# Minibinder design review: SOCS5

The target is SOCS5 from Mytilus edulis, possibly a single domain of the protein.

Target sequence: MPWFLCTAAIMLLQHGVDPKWYKIGDVLHQLQEHFRFYRFFHGDYNCIEEETFLTTFLAAGYDLTVSDMNCCKEYFDRSNTDIFKIMHDYSRPSSLKHLVRAKIRNHIRSVNMDTSVFPVIDKLTLPTILQDFLKLYDVSPSDMTSMICYKDSPINRH

Starting binder: MKTKEEKKAEDKMIVFAFKILLKLFPKDYKIIEDVLKAFKEKFKLPEEVYKEIKDLIKEERKK

Modelled complex:
């Protein structure tokens, strides 16, 4: 059942939620609390959704601080994942392409009165690959993320 | 294929997930409503579940 929470949270980021209003540690802590509860009843599950959420949160324009890095290290020290590689990659200066994406998305959100950015992106005269880039589909494709969560649900495990 | 009981349990967990999202991202209730519409279409959410979540969003707005 936690796949619904992570999938919907990823969709929020894709649709224009500005991560700068929130603290990554608090968000990850709340998401992990629900995963721990779910794991208790259904056993282990795939942690790909957490990595995908983290990458999407950072790609949406969250600026990692030293405090954020320390907090996340405490929460993920037990995880055998590539979380620390992801955080290291995003602690470096972003490419021009990624900075421009964040600026375009923030501008659309500000003029779109805090609604989804997708209708505006869909109306832009851009190739589909660039529209998908603006939707963050390069880091969290909706079909792949949804299929992974659904297929790897603890309910469907041995 | 999921049983009727499994589908009912998933519907309840979807409602719970959006309740958590409203608590995590309270400033973005408008985007949460837009995502709910997209989520309904993508996952074929039953109309009664969709309406229940819309009511939750309205309750959070009135606080």
């Amino acid at each position: 059942m936690p796949w619904f929470l992570c999938t919907a949270a990823i969709m929020l980021l894709q649709h224009g939620v500005d991560p700068k209003w929130y603290k990554i540690g608090d968000v990850l802590h709340q998401l992990q609390e629900h995963f721990r509860f779910y794991r208790f009843f259904h056993g282990d599950y795939n942690c790909i959704e957490e990595e995908t959420f983290l990458t999407t949160f950072l790609a949406a324009g969250y600026d990692l601080t030293v405090s954020d890095m320390n907090c996340c290290k405490e929460y993920f020290d037990r995880s055998n994942t590539d979380i620390f590689k992801i955080m290291h990659d995003y602690s470096r200066p972003s490419s021009l392409k990624h900075l421009v994406r964040a600026k375009i998305r923030n501008h659309i959100r500000s003029v779109n009165m805090d609604t989804s950015v997708f209708p505006v992106i869909d109306k832009l005269t851009l190739p589909t690959i660039l529209q998908d880039f603006l939707k963050l589909y390069d880091v969290s494709p909706s079909d792949m993320t949804s299929m992974i969560c659904y297929k790897d649900s603890p309910i469907n495990r041995h | 294929m999921k049983t009727k009981e499994e589908k009912k349990a998933e519907d309840k967990m979807i409602v719970f997930a959006f309740k958590i999202l409203l608590k995590l991202f309270p400033k973005d209730y408008k985007i949460i409503e837009d995502v709910l519409k997209a989520f309904k279409e993508k996952f074929k959410l039953p109309e009664e579940v969709y309406k229940e979540i819309k009511d939750l969003i309205k309750e959070e707005r009135k606080k």

All structures here are computed, and every effect comes from comparing predicted interfaces rather than from measurement.

## The contact faces of helices 1 and 2

The first design, K30→H/I31→E, is predicted to reduce binding sharply relative to the starting binder, which serves as the parent sequence. In the parent's helix 2, K30 rests against target T115, while I31 fits among target H15, G16, V17, D114 and T115. The variant cannot be placed reliably on the target. Burying a carboxylate beside target D114 is a plausible cause, though the two swaps are not separated.

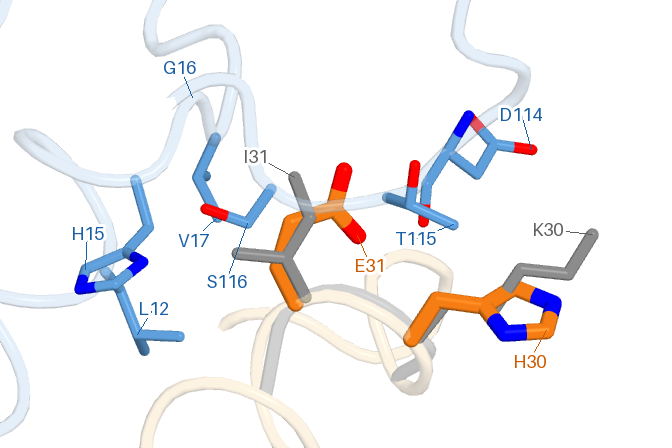
I31→E and K30→H near target H15, V17, D114 and T115, with old side chains in gray, new ones in orange and target residues in blue. Dashes in these pictures mark polar contacts in a single prediction; the text counts only contacts that most of the models share.

With L21→W, the binder is expected to bind far worse. L21, in helix 1, nestles against L5, A8, A9 and L12 of the target's N-terminal helix, and tryptophan leaves the model without a convincing complex. The small alanines let the helices approach closely, probably too closely to admit an indole ring.

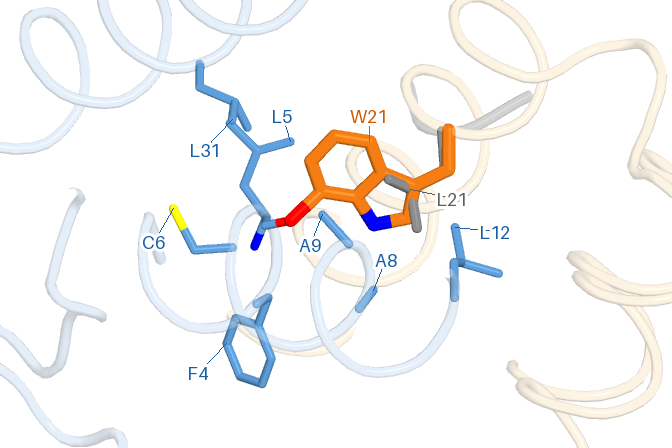
L21→W against target L5, A8, A9 and L12.

Relative to the parent sequence, F16→L makes the modelled interaction neither stronger nor weaker. The helix 1 phenylalanine leans on target H34, whereas leucine finds no lasting partner. That ring contact appears dispensable here, but the swap gains nothing and F16 stays.

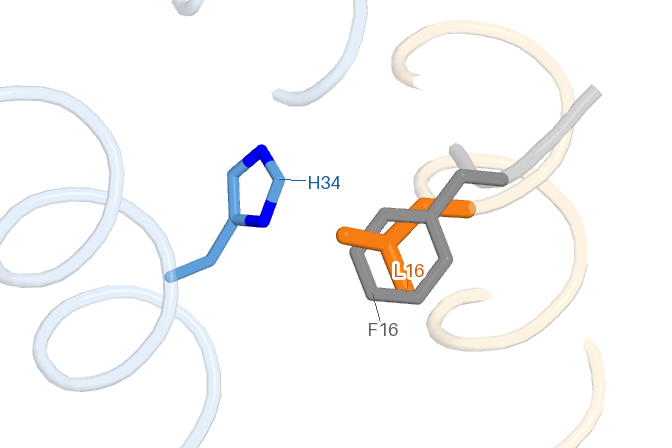
F16→L beside target H34.

What L24→F/V35→L does to predicted binding is greatly reduce it. L24, at the end of helix 1, touches target Q30, and V35 in helix 2 sits against target M11, L12 and H15. No dependable arrangement emerges for the variant. Both swaps add bulk, so crowding at either site could be responsible.

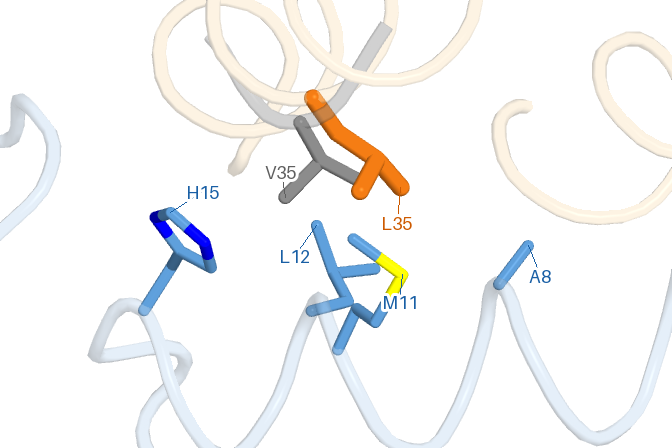
V35→L among target A8, M11, L12 and H15.

As for E6→V/K30→E, the binder is predicted to bind about as well as before, and the parent is retained. Position 6 makes no persistent contact with either side chain. E30 only grazes target D114 and T115, where lysine rested on T115. Tolerance of a charge reversal here suggests that I31→E was the more damaging swap in the first design.

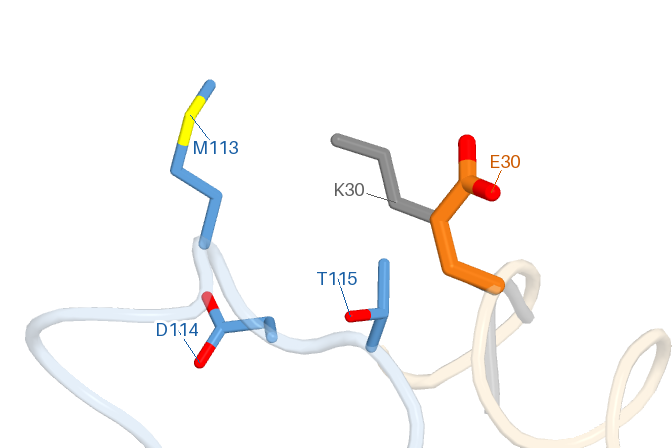
K30→E near target M113, D114 and T115.

A17→V/L21→P makes the computed interaction much weaker. A17 lies against target F4 and L5, but valine only brushes L5 and A8. Proline retains just target L12 from the leucine's patch, and binder K27 and F43 lose target W21 and W3, respectively. Proline probably distorts helix 1, while valine may hold it away from the target.

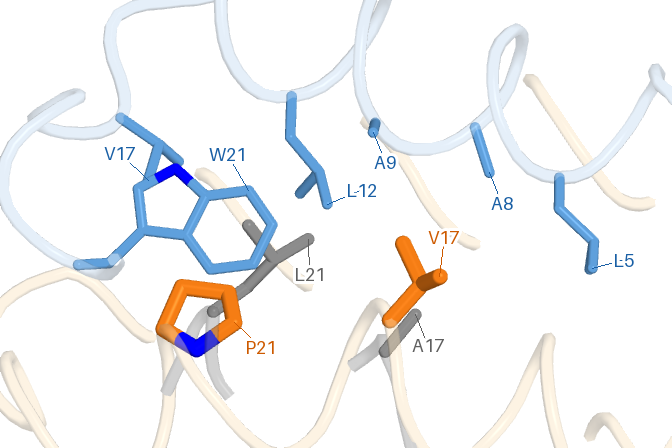
L21→P and A17→V near target L5, A8, A9 and L12, with the old binder laid onto the new pose.

The effect of E10→Q/I31→P is a large predicted loss of binding. The parent's E10 touches target F4 and I31 fills the site around target H15, V17 and T115, but the variant has no trustworthy placement. Glutamine keeps much of glutamate's shape, so suspicion falls on proline, which removes both a branched side chain and a backbone hydrogen-bond donor from helix 2.

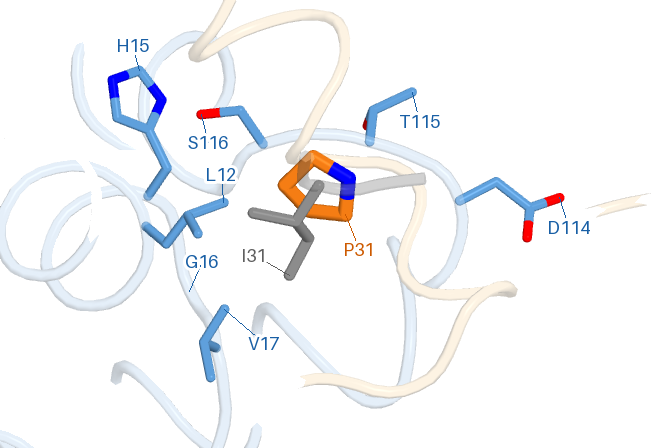
I31→P beside target H15, G16, V17, D114 and T115.

## The connecting loop and the start of helix 1

With E6→Y/F25→K, the binder ends up far worse in the prediction. E6 has no stable target partner, while F25 reaches from the loop into a hydrophobic pocket of target L12, V17, Y22 and V27. The model cannot settle on a complex for this variant. A charged amine in that pocket is the likelier problem.

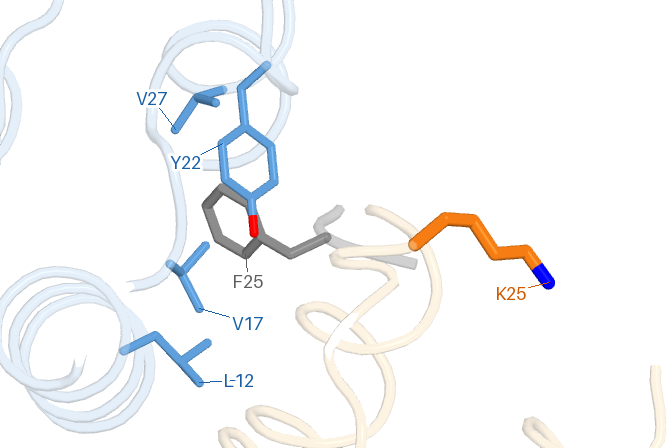
F25→K at the pocket of target L12, V17, Y22 and V27.

E6→M leaves the predicted interaction essentially unchanged and is not adopted. Methionine, like glutamate and valine, forms no consistent contact from this position, which seems to lie outside the interface.

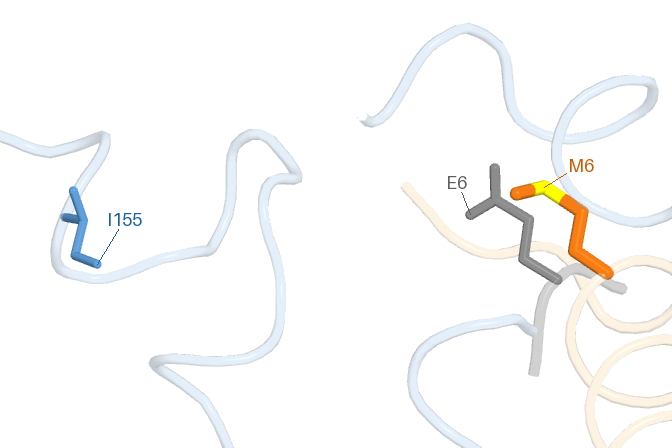
E6→M shown with target I155.

What F25→L does to modelled binding is cut it severely. Leucine still reaches target L12 and Y22 but gives up V17 and V27. Nearby, binder K27 loses target W21, and binder D28 loses its salt bridge to target R109. Hydrophobicity alone is evidently insufficient, and the phenyl ring may fill the pocket in a way that positions the whole loop.

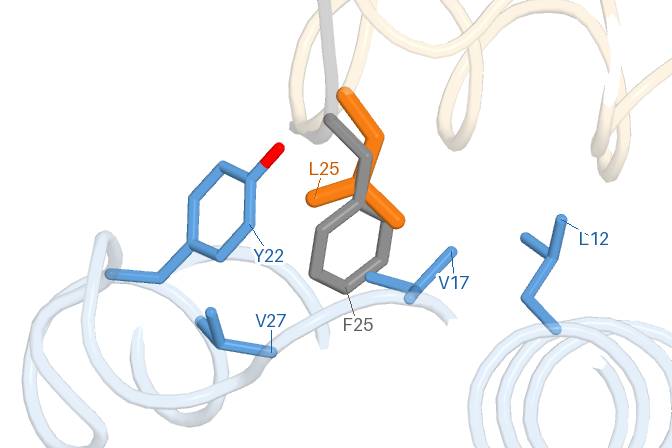
F25→L among target L12, V17, Y22 and V27.

## The end of helix 1 and the loop

As for I20→T/L24→I, the binder is predicted to bind better. I20 touched target L5 and H34, and threonine keeps the L5 contact while hydrogen-bonding to H34. Where L24 met only target Q30, isoleucine also reaches V27 and L31. Binder K23 gains target Q30, and binder K30 gains target D114. The polar bond and the fuller packing could each contribute, and both swaps enter the parent sequence.

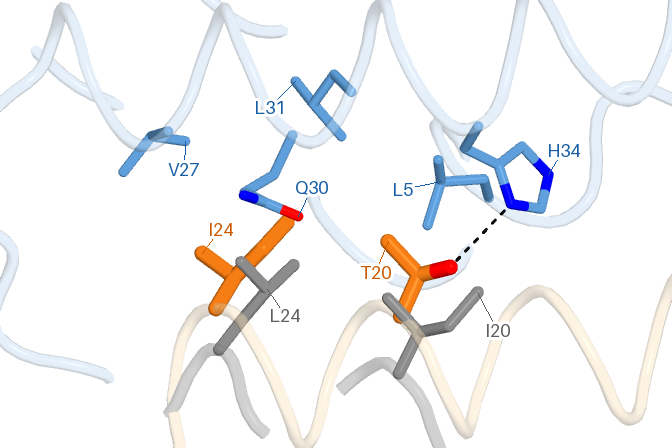
L24→I and I20→T against target L5, V27, Q30, L31 and H34.

Relative to this new parent, I24→L/F43→Q makes the predicted interaction weaker. Leucine falls back to target Q30 alone. F43 in helix 2 lies against target F4 in this parent, whereas glutamine merely skims target T145. Binder K42 picks up T145, but binder F25 loses target V17. Both swaps give up hydrophobic contact, so the cost cannot be assigned to either.

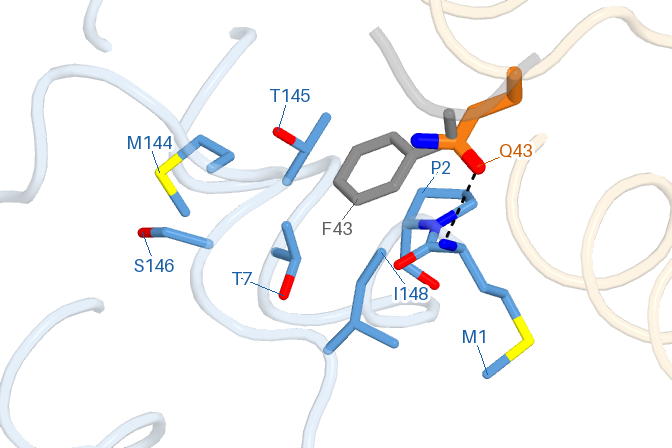
F43→Q near target T7, T145, S146 and I148.

I24→F reduces computed binding. The ring meets target Q30 and L31 but misses V27. Binder K23 also loses Q30, and binder K30 loses its hydrogen bond to the backbone of target M113. This single swap shows that position 24 matters, and suggests that a compact β-branched shape suits it better than extra bulk.

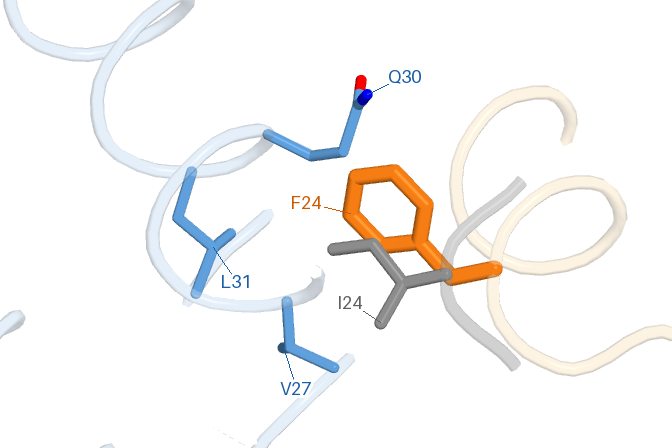
I24→F beside target V27, Q30 and L31.

With E10→A/D28→Y, the binder is expected to bind worse. A10 touches target M1 in place of F4. In the loop, D28 contacts target V17, hydrogen-bonds to Y22 and pairs with R109. Tyrosine lies against V17 and Y22 and bonds to the backbone of target D18, but cannot form the salt bridge. The binder's K23 contact with target Q30 and K30 bond to target M113 also disappear. The lost charge pair is a reasonable explanation, though A10 may share the cost.

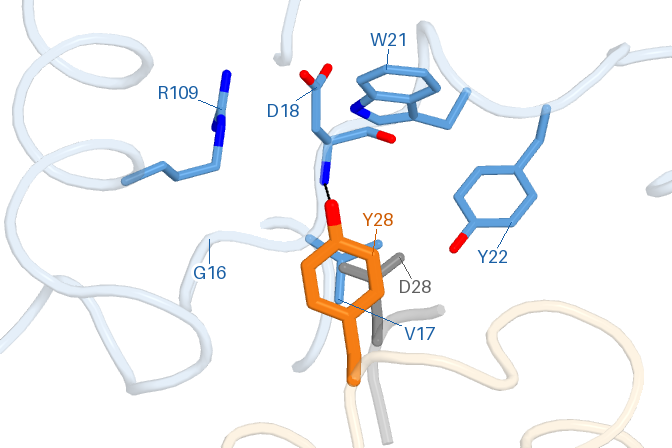
D28→Y near target V17, D18, Y22 and R109.

I14→L/F25→Y makes the modelled interaction far weaker. Position 14 touches target F4 either way. Y25 keeps target L12, V17 and Y22, loses V27, and reaches A9, hydrogen-bonding to its backbone. Binder M13 and P26 gain target P2 and Y22, respectively, while binder E10 loses F4 and K30 loses its M113 bond. These contacts do not readily explain so large a drop. The hydroxyl may shift the ring in its pocket, but I14→L is not cleared.

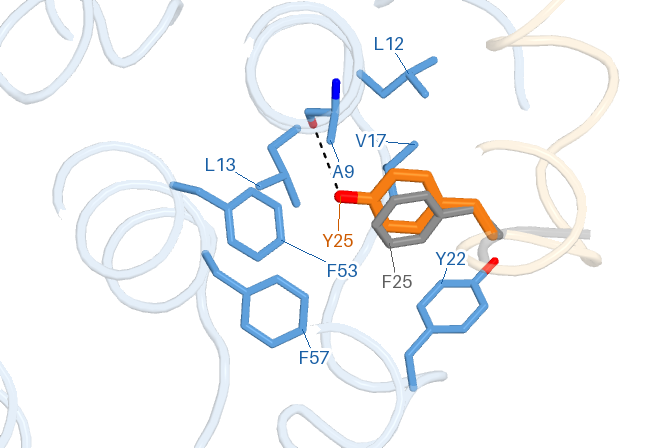
F25→Y among target A9, L12, V17 and Y22.

## Helix 1 near target Y38, and along helix 2

The predicted effect of M13→E/K58→E is to improve binding. In this parent, M13 in helix 1 touches target Y38. Glutamate keeps that contact, adds a hydrogen bond to it, and extends to target M1 and F4. Position 58, in helix 3, stays clear of the target before and after. E13 is the more apparent contributor, although an indirect effect of E58 remains possible. Both swaps are carried forward.

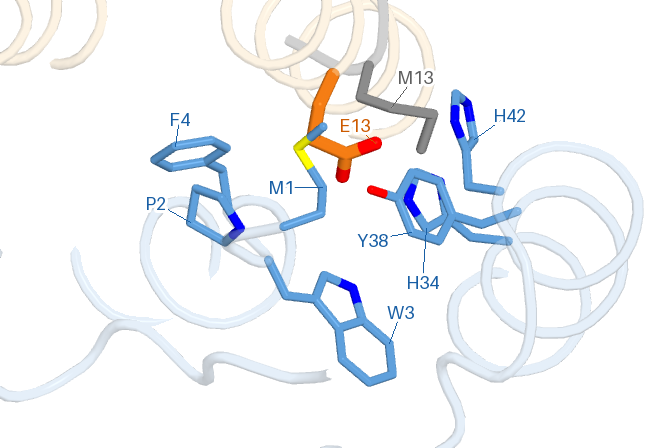
M13→E near target M1, F4 and Y38.

As for A38→I, the binder again binds better in the model, and the swap joins the parent sequence. Alanine in helix 2 hardly reaches target M11 and M144, whereas isoleucine sits firmly against M11, probably filling spare space. Binder F39 also gains target T145. The improvement comes despite binder F25 losing target V27 and binder E13 losing its hydrogen bond to target Y38, so neither seems indispensable.

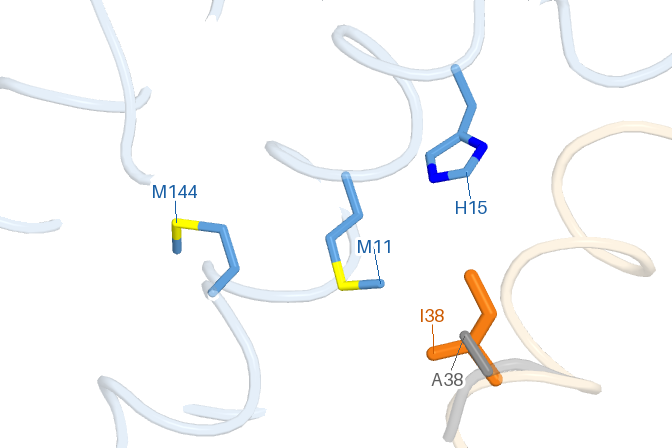
A38→I beside target M11, H15 and M144.

Relative to the parent sequence, D28→L/D34→T makes the predicted interaction much weaker. L28 touches target V17 and Y22 but has neither the Y22 hydrogen bond nor the R109 salt bridge. D34 bonds to the backbone of target S116, while threonine only brushes H15 and S116. Binder V35 gains target A8, but the binder's F16 loses target Y38, T20 its bond to H34, and K23 its contact with Q30. Removing both carboxylates seems to unsettle the wider interface, though their shares are unknown.

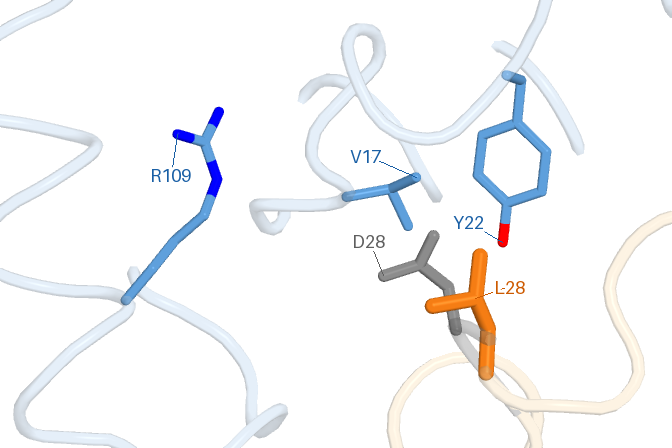
D28→L near target V17, Y22 and R109.

## What the target wants

The best design carries M13→E/I20→T/L24→I/A38→I/K58→E. It is predicted to bind far better than the starting binder, with a confidently modelled interface.

Final binder: MKTKEEKKAEDKEIVFAFKTLLKIFPKDYKIIEDVLKIFKEKFKLPEEVYKEIKDLIEEERKK

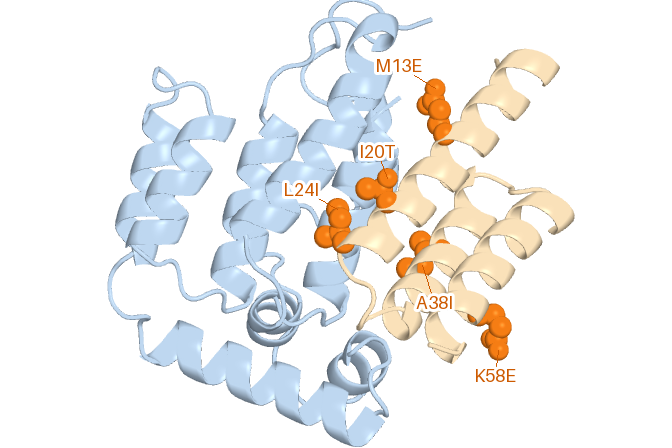
The final complex, with the target in pale blue, the binder in pale orange and side chains that differ from the start as orange spheres.

The predictions favor a closely fitted hydrophobic core along the target's N-terminal helix and neighboring loop. Single swaps give the clearest support for binder L21 against target L5, A8, A9 and L12, F25 against L12, V17 and Y22, I24 against V27, Q30 and L31, and I38 against M11. The binder's small A17, branched I31 and V35, and aromatic F43 also look worth keeping, although each was changed only alongside another position.

Around that core, the models favor polar side chains with specific partners: binder D28 with target R109 and Y22, D34 with the S116 backbone, and T20 with H34. Glutamate at binder position 13 appears well suited beside target M1 and F4. All of these preferences rest on paired swaps. Binder positions 6, 16 and 30 seem more forgiving.

The predictions argue against large rings at binder positions 21 and 24, proline in the contact helices, charge at 25 or 31, any tested replacement of F25, and hydrophobic substitutes for D28. Added bulk is favored at position 38, where the starting side chain falls short of the target.